# A nanobody against a DUF1638 protein

Our target is a DUF1638 domain-containing protein from Spirochaetota, possibly one domain of a longer chain. Its binding site spans helices and loops, mixing hydrophobic side chains with charged groups and exposed backbone.

Target sequence: MSIKIISCSIFKNEIRKLIETGELSYQVDFIDSMLHIYPEKLQIVLENYVNRNKHDTIVITYGDCYPYMLDLENQHNIARTPGINCCEIILGHTLYSQLRKEGAFFMMPEWTTRWKEVFKSHLGLTQENAGYLMKEFHTKLIYLDTGLVDIPYKNLENMSDYVGLPYEILSVSLSNLKDSLQSSIEKVRKI

Starting nanobody: QVQLQESGGGLVQPGGSLRLSCAASGSISSDTVMGWYRQVPGKERELVATITSRGNILFADSARGRFTISRGNAKNTVYLQMNNLKPEDTAVYYCWSPDWRDRLRSTWGQGTQVTVSS

Here is the predicted structure of the unmutated complex.
């Protein structure tokens, strides 16, 4: 019996920092963040992980990323970090909800290194629809600076130009991610 | 989560018409944008038309003047009326809707084949 964490790689640097500082001391396995555009493949990978580790307690660091996530997380040996997506997990519900109401589109650091794939393949944006569609939902881009990599100003400028929205940089601590992981671990320990 | 189901594809002669339907189910927002893309084998998906929650419509140049897009009364269904079809309109047509605020991706239907040949 042990506690194992399976996480989206969008949190790789942040979780490794928590391990480095001693704030997290569990085995963590990562899945490529690009799998979220393939919900069926993500489902297979996560369900295989759970089956291989069926005698362990498992914490899943994911939002509501595929249709059967609720069925998976309702198993007695599993907890999932609270939050609908990775940005709510790291910002916490209150700040996430406030900034979302202001029209923010959030970007984790990992996404900025692959922003063309995110905008084109994940969102379905094209040069002819990007500004038109993005402005239907959003007023600004917000880069979530966790302080672990240099701020990618060139990529942010290119993303801003592509969608026709200004960008902002928001400093984000790891405290909400840490608290979400710890509360999920505590939840499964009470079983 | 939103699921999209297309219907209405088929075989038609040049100059003919087809009407595609897409029904959205699951957790649907009144803010939902919907649209159509198409894909020819070996090529990237390309935009055909979109309709926003406010009723704003965008057409690709190849569709302008020949196609119309509309939403049903409950706003959970979108239609693509395709008139004066040409062989170059042959493709798989995909219903599309953004799920950017919740799932950080777009949702795609499974596709419906449209074939224009004599």
């Amino acid at each position: 019996m042990s506690i194992k964490i399976i996480s989206c790689s969008i949190f790789k640097n942040e979780i490794r920092k928590l391990i480095e500082t001693g704030e997290l001391s569990y085995q963590v396995d990562f899945i490529d963040s690009m799998l979220h555009i393939y919900p069926e493949k993500l489902q297979i990978v996560l369900e295989n992980y759970v089956n291989r580790n069926k005698h362990d307690t498992i914490v899943i660091t994911y939002g509501d990323c595929y249709p059967y996530m609720l069925d998976l997380e309702n198993q007695h040996n599993i907890a999932r970090t609270p939050g609908i997506n990775c940005c709510e997990i790291i910002l916490g519900h209150t700040l996430y909800s406030q900034l979302r109401k202001e029209g923010a589109f959030f970007m984790m650091p990992e996404w900025t290194t692959r922003w063309k794939e995110v905008f084109k393949s994940h969102l379905g944006l094209t040069q002819e629809n990007a500004g038109y569609l993005m402005k239907e939902f959003h007023t600004k881009l917000i880069y979530l600076d966790t302080g672990l990599v240099d701020i990618p100003y060139k990529n942010l400028e290119n993303m801003s130009d592509y969608v026709g929205l200004p960008y902002e940089i928001l400093s984000v601590s790891l405290s909400n991610l840490k608290d979400s992981l710890q509360s999920s671990i505590e939840k499964v320990r009470k079983i | 989560q939103v699921q999209l189901q297309e219907s209405g594809g088929g075989l038609v002669q040049p100059g003919g018409s087809l009407r595609l339907s897409c029904a959205a189910s699951g957790s649907i927002s009144s803010d939902t944008v919907m649209g159509w893309y198409r894909q020819v084998p070996g090529k990237e998906r390309e935009l055909v038309a979109t309709i926003t929650s406010r009723g704003n419509i965008l057409f690709a140049d190849s569709a302008r003047g020949r196609f119309t897009i509309s939403r049903g009364n409950a706003k959970n269904t979108v239609y693509l009326q395709m008139n004066n079809l040409k062989p170059e309109d042959t493709a798989v047509y995909y219903c599309w809707s953004p799920d950017w605020r919740d799932r950080l991706r777009s949702t795609w239907g499974q596709g419906t084949q449209v074939t224009v040949s004599s």

Both chains are numbered sequentially, without an antibody numbering scheme. Every structure and binding outcome here comes from computational prediction rather than measurement. Each round makes substitutions in the nanobody that ranks best so far, which we call the reference.

## CDR3 and its neighbors

We begin with Leu104→Pro, and predicted affinity falls. The leucine rests against target Asn85 and Trp111. Proline keeps Trp111 but trades Asn85 for Val118 and Leu123, while binder Pro98 and Arg101 lose target Phe137. Its rigid ring may distort the loop.

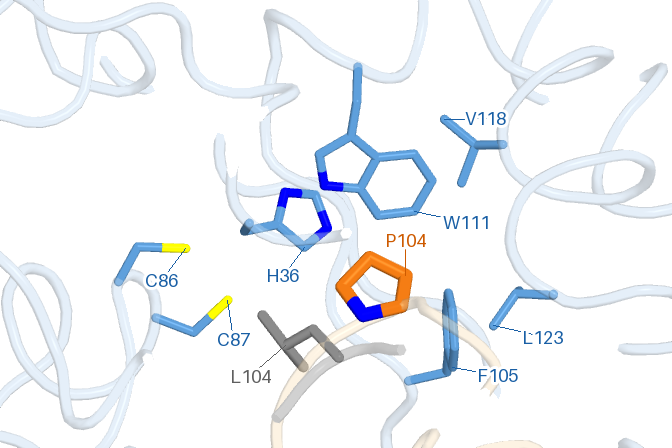
Leu104→Pro near target Trp111, Val118 and Leu123, with the old side chain gray, the new one orange and target residues blue. Here and below, any dashes link polar atoms that lie close in one sampled model; the text goes by what most predictions agree on, which may be fewer bonds.

Next, Ser53→Asn/Arg101→Gly/Arg103→Asn ranks worse. Position 53 makes no lasting contact either way. Glycine removes a positive charge beside target Arg100, but also the packing against it and Phe137. Asn103 exchanges a salt bridge to target Asp64 for contacts with Cys87 and Phe106. We cannot separate these effects.

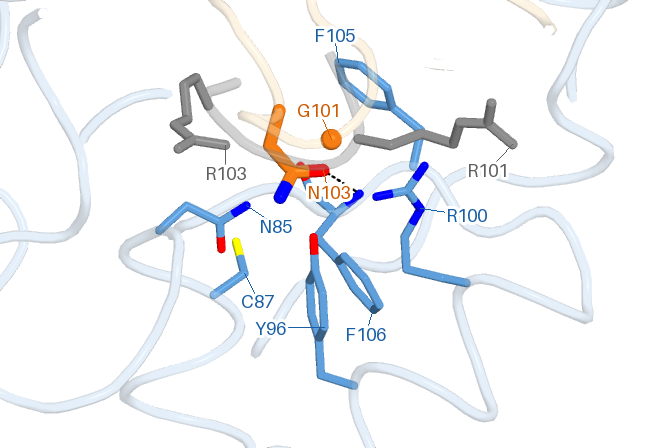
Arg103→Asn and Arg101→Gly near target Arg100 and Phe106, with the old binder overlaid on the new pose.

Val33→Phe/Ser106→Gln is predicted to bind more weakly. In CDR1, phenylalanine reaches beyond target Phe137 to Leu133 and Glu136. Glutamine, however, replaces serine's hydrogen bonds to the target backbone at His122 and Leu123 with one to Ser121, perhaps being too long for that spot.

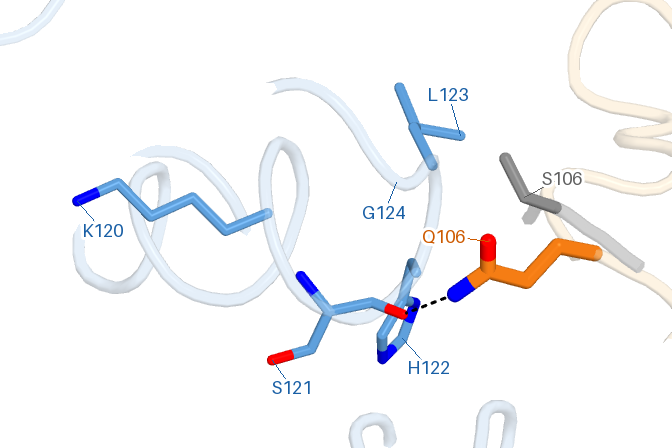
Ser106→Gln beside target Ser121, His122 and Leu123.

With Leu58→Asn/Pro98→Leu/Arg103→His, predicted affinity rises, and this becomes the reference. Position 58 stays against target Tyr132, and position 98 moves from Phe137 to graze Leu123 and Leu125. His103 gives up the Asp64 salt bridge to lie against target Phe105 and Phe106. Meanwhile, binder Asp31 pairs with target Arg100, and binder Thr52 hydrogen-bonds to Glu136. The benefit may come from this broader resettling.

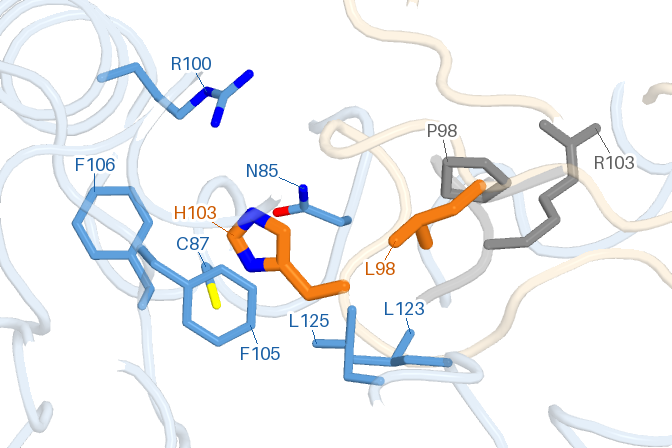
Arg103→His and Pro98→Leu near target Phe105, Phe106, Leu123 and Leu125, with the old binder overlaid on the new pose.

Asp31→Lys/Trp96→Met brings a large predicted loss. Lysine reverses the charge that paired with target Arg100 and instead touches Phe137. Tryptophan lies across target Leu123, Gly124 and Leu133 and hydrogen-bonds to the Leu123 backbone, whereas methionine holds no stable contact. The pose shifts, and either substitution could be responsible.

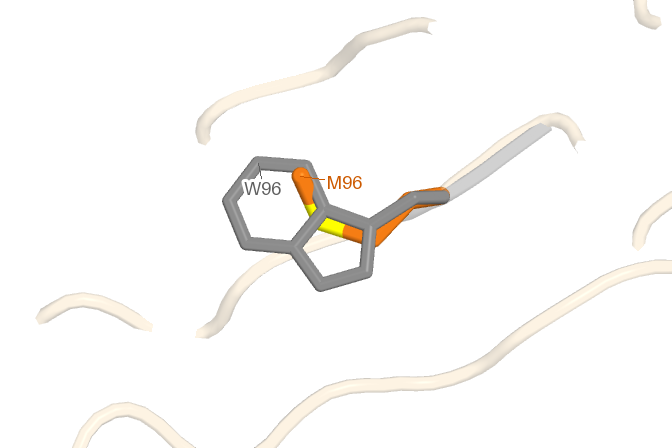
Trp96→Met, with the old binder overlaid on the new pose and no target residue close enough to draw.

Asn58→Trp/Arg101→Tyr/Arg105→Asn ranks worse. Trp58 leaves target Tyr132 for Asn129, and Tyr101 leaves Ile84 for Arg100. At position 105, arginine hydrogen-bonds to the backbone of target His36 and lies along His36 and Ile37. The shorter asparagine only brushes His36 and Cys65, so reach may matter.

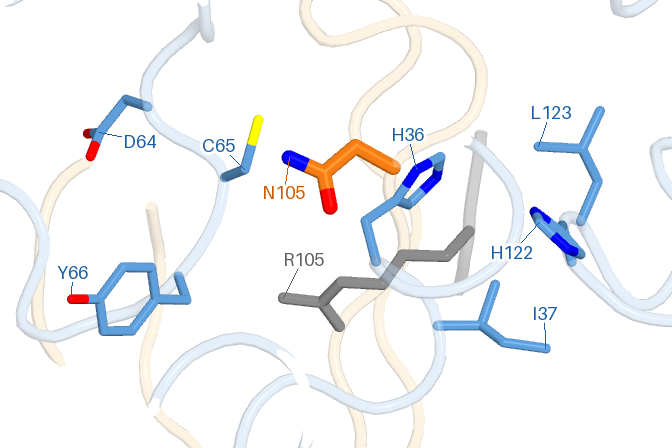
Arg105→Asn near target His36, Ile37 and Cys65.

## CDR2 around target Glu136

Arg54→Lys leaves predicted affinity about level, and we keep the reference. Arginine touches target Glu136 and Phe137 and hydrogen-bonds to the Glu136 backbone. Lysine retains only the Glu136 packing, suggesting that the other contacts contribute little.

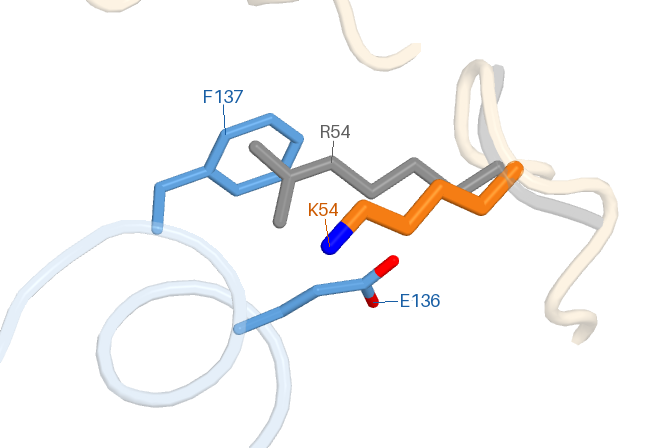
Arg54→Lys beside target Glu136 and Phe137.

For Thr52→Asn, predicted affinity falls sharply. Both residues hydrogen-bond to target Glu136, but only threonine also nestles against Glu136 and Phe137. Binder Val33 loses Phe137 too, and binder Asp31 loses its salt bridge. Threonine's compact, methyl-bearing shape probably helps seat this whole region.

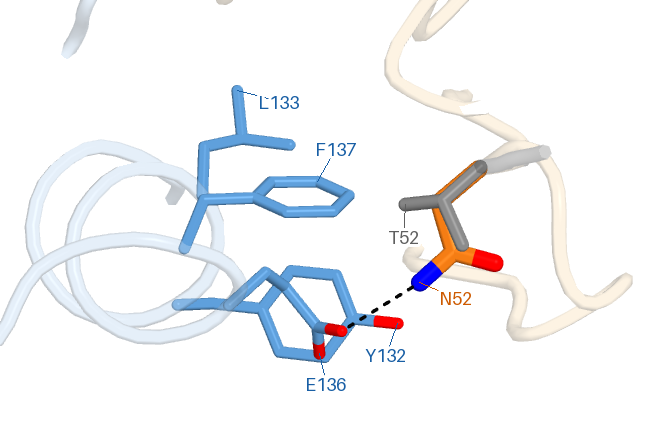
Thr52→Asn near target Glu136 and Phe137.

## The far end of CDR3

Arg105→Tyr/Ser106→Thr ranks far worse. Tyrosine abandons target His36 and Ile37 for Cys65 and Tyr66. Threonine, although it keeps a hydroxyl, loses serine's hydrogen bonds to the target backbone at His122 and Leu123 and makes only glancing contacts. This stretch of the binder seems to lose its polar anchors.

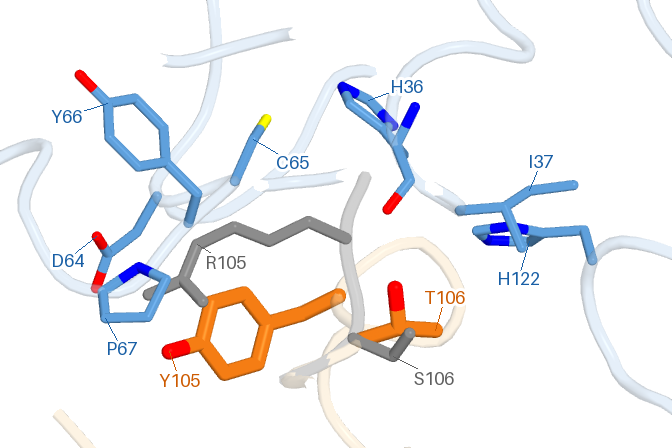
Arg105→Tyr and Ser106→Thr near target His36, Tyr66 and His122, with the old binder overlaid on the new pose.

Leu104→Phe/Arg105→Phe/Ser106→Asp gives a predicted loss. Leucine touches target Ile10, His36 and Trp111, while Phe104 keeps only Trp111. The new ring at 105 meets His36 and Trp111 but lacks arginine's hydrogen bond. Asp106 keeps the backbone pairing with target His122, though its other bonding moves to Gly124. Added aromatic bulk apparently does not compensate.

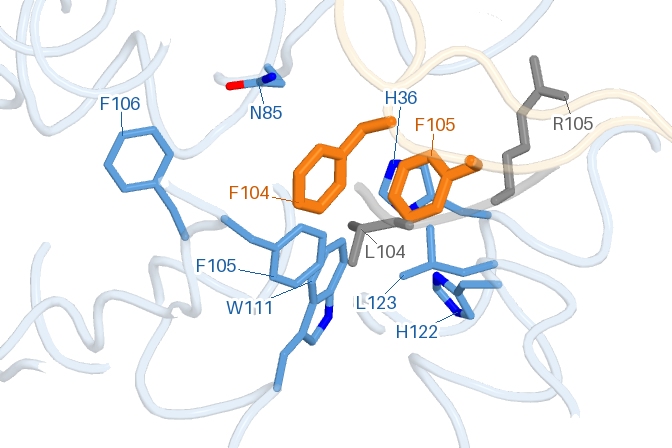
Leu104→Phe and Arg105→Phe near target His36 and Trp111, with the old binder overlaid on the new pose.

## The loops around target Arg100 and Phe137

Thr32→Ser is predicted to bind more tightly and becomes the reference. Threonine has no persistent target contact, and serine, one methyl group smaller, only skims target Phe137. The contacts do not explain the gain.

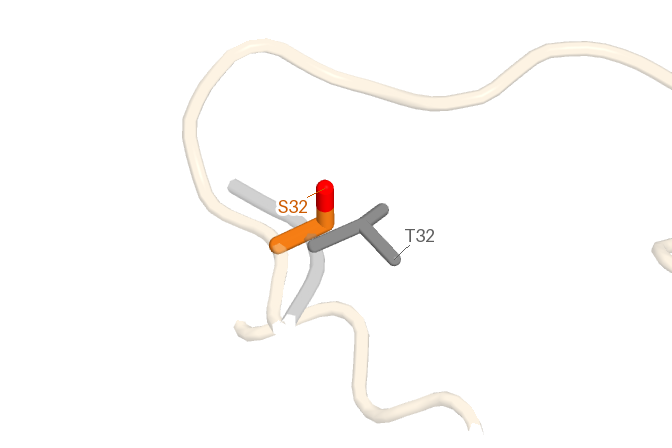
Thr32→Ser, with no target residue close enough to draw.

Asp31→Glu/Ser32→Ile/Phe59→Met is predicted to bind worse. Glutamate preserves both the salt bridge to target Arg100 and the Phe137 contact. Ile32 and Met59 lose faint contacts with target Phe137 and Glu128, respectively, and framework Leu47 separates from target Glu128 and Asn129. A bulkier residue at 32 may be unwelcome, but that is not isolated here.

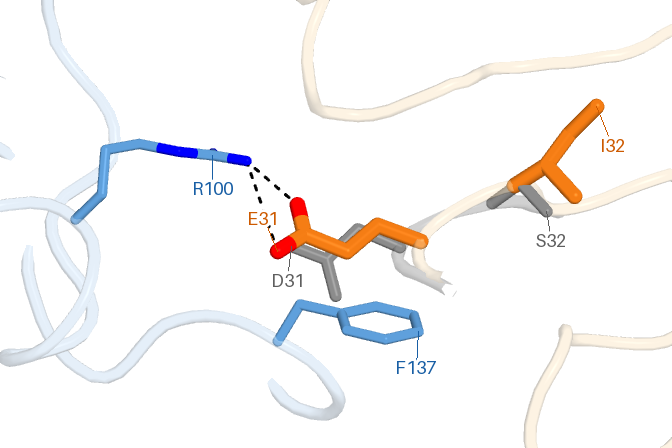
Asp31→Glu and Ser32→Ile near target Arg100 and Phe137.

Asn56→Ser/Arg101→Gly/His103→Asn ranks about the same, so the reference stands. Ser56 keeps the hydrogen bond to target Glu136 without the packing, and Gly101 loses a backbone hydrogen bond to target Asn85. Asn103 leaves Asn85 to bond with the target backbone at Asp64 and Ile84. Gains and losses may cancel.

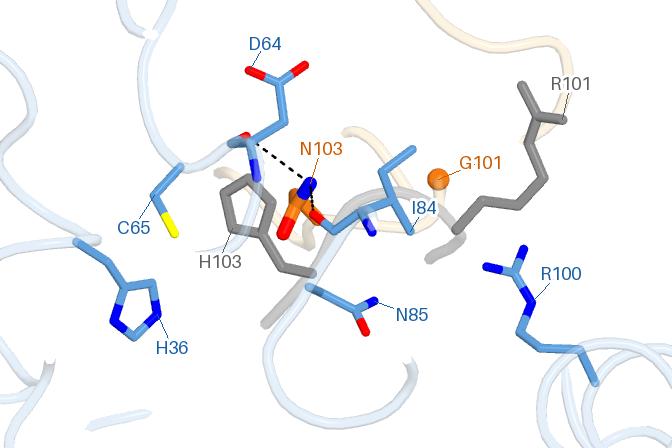
His103→Asn and Arg101→Gly near target Asp64, Ile84 and Arg100.

Asp31→Tyr/Phe59→Trp ranks far worse. Tyrosine removes the charge that pairs with target Arg100, and tryptophan enlarges a side chain at the edge of target Glu128. The prediction settles on no reliable arrangement of the complex, so we cannot interpret new contacts.

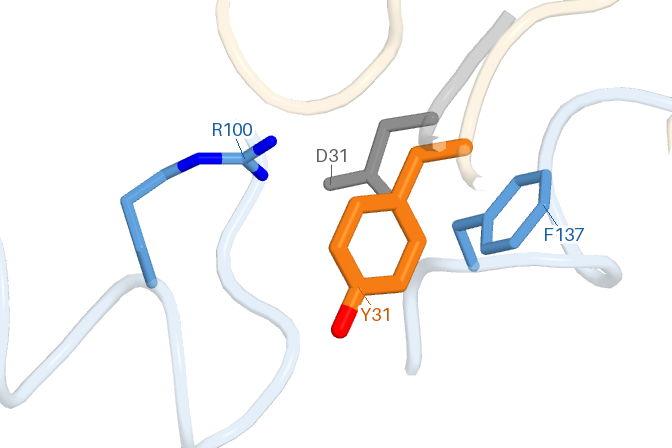
Asp31→Tyr with target Arg100 and Phe137.

Trp100→Leu/Arg101→Gly yields a predicted gain and is carried forward. Tryptophan spreads across target Phe105, Leu125, Leu133, Met134, Phe137 and His138, whereas leucine keeps just Met134 and Phe137. Glycine again drops the bond to target Asn85. Binder Trp96 now reaches target Leu133, and binder Asp102 gains contacts with target Ile84 and Tyr96. Smaller residues may let the loop settle, although glycine's earlier appearances, in other combinations, brought no gain.

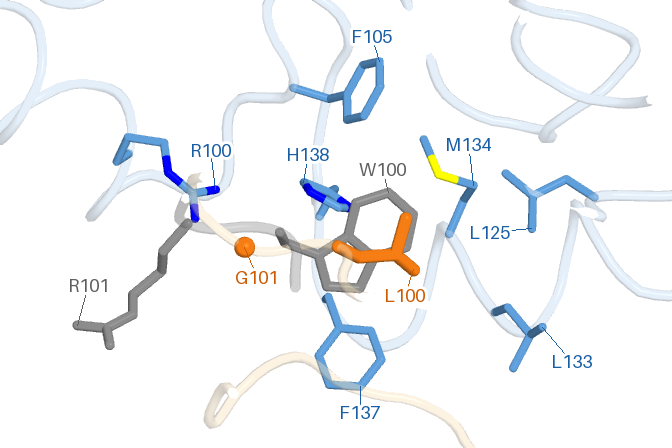
Trp100→Leu and Arg101→Gly near target Arg100, Met134 and Phe137.

## CDR2 beside target Tyr132

With Asn58→Pro, predicted affinity falls. Both residues sit against target Tyr132, so the contacts offer little explanation. Proline lacks a backbone NH and may strain the nanobody's local structure.

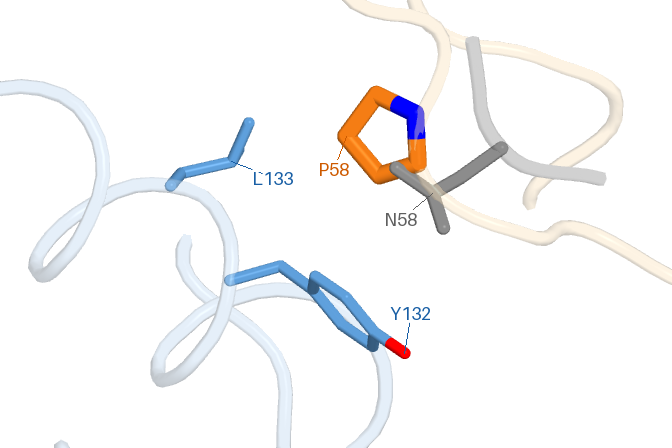
Asn58→Pro beside target Tyr132 and Leu133.

## What this target wants

The best design carries Thr32→Ser/Leu58→Asn/Pro98→Leu/Trp100→Leu/Arg101→Gly/Arg103→His. It ranks far better than the start, with a confidently predicted interface.

Final nanobody: QVQLQESGGGLVQPGGSLRLSCAASGSISSDSVMGWYRQVPGKERELVATITSRGNINFADSARGRFTISRGNAKNTVYLQMNNLKPEDTAVYYCWSLDLGDHLRSTWGQGTQVTVSS

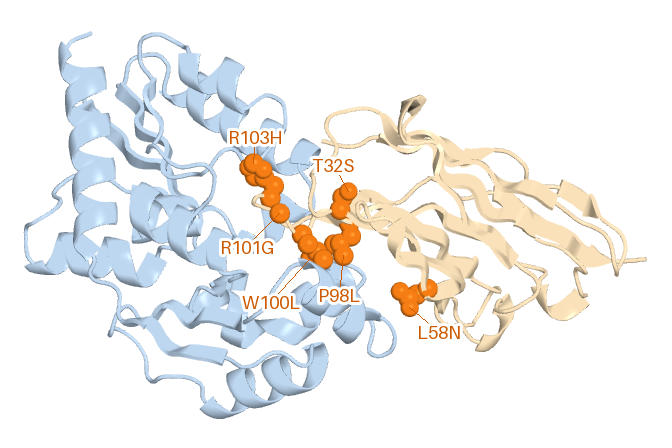
The final complex, with the target pale blue, the binder pale orange and side chains that differ from the start as orange spheres.

The predictions favor a hydrophobic center, with binder Trp96, Leu98 and Leu100 covering the target surface from Leu123 to Phe137, and binder Leu104 against target Trp111. Around it, they favor acidic binder residues at 31 and 102 facing target Arg100. They also favor the long Arg105 and small Ser106 for hydrogen bonds to the target backbone.

In CDR2, the clearest preference is for Thr52, which both bonds to and rests against target Glu136, while position 54 accepts arginine or lysine. In CDR1, position 32 does better with serine than threonine.

The substitutions to avoid, on these predictions, are proline at 58 or 104 and asparagine at 52. Removing the negative charge at 31, or replacing Trp96, Arg105 or Ser106, also looks unfavorable, though those changes are only tested in combination.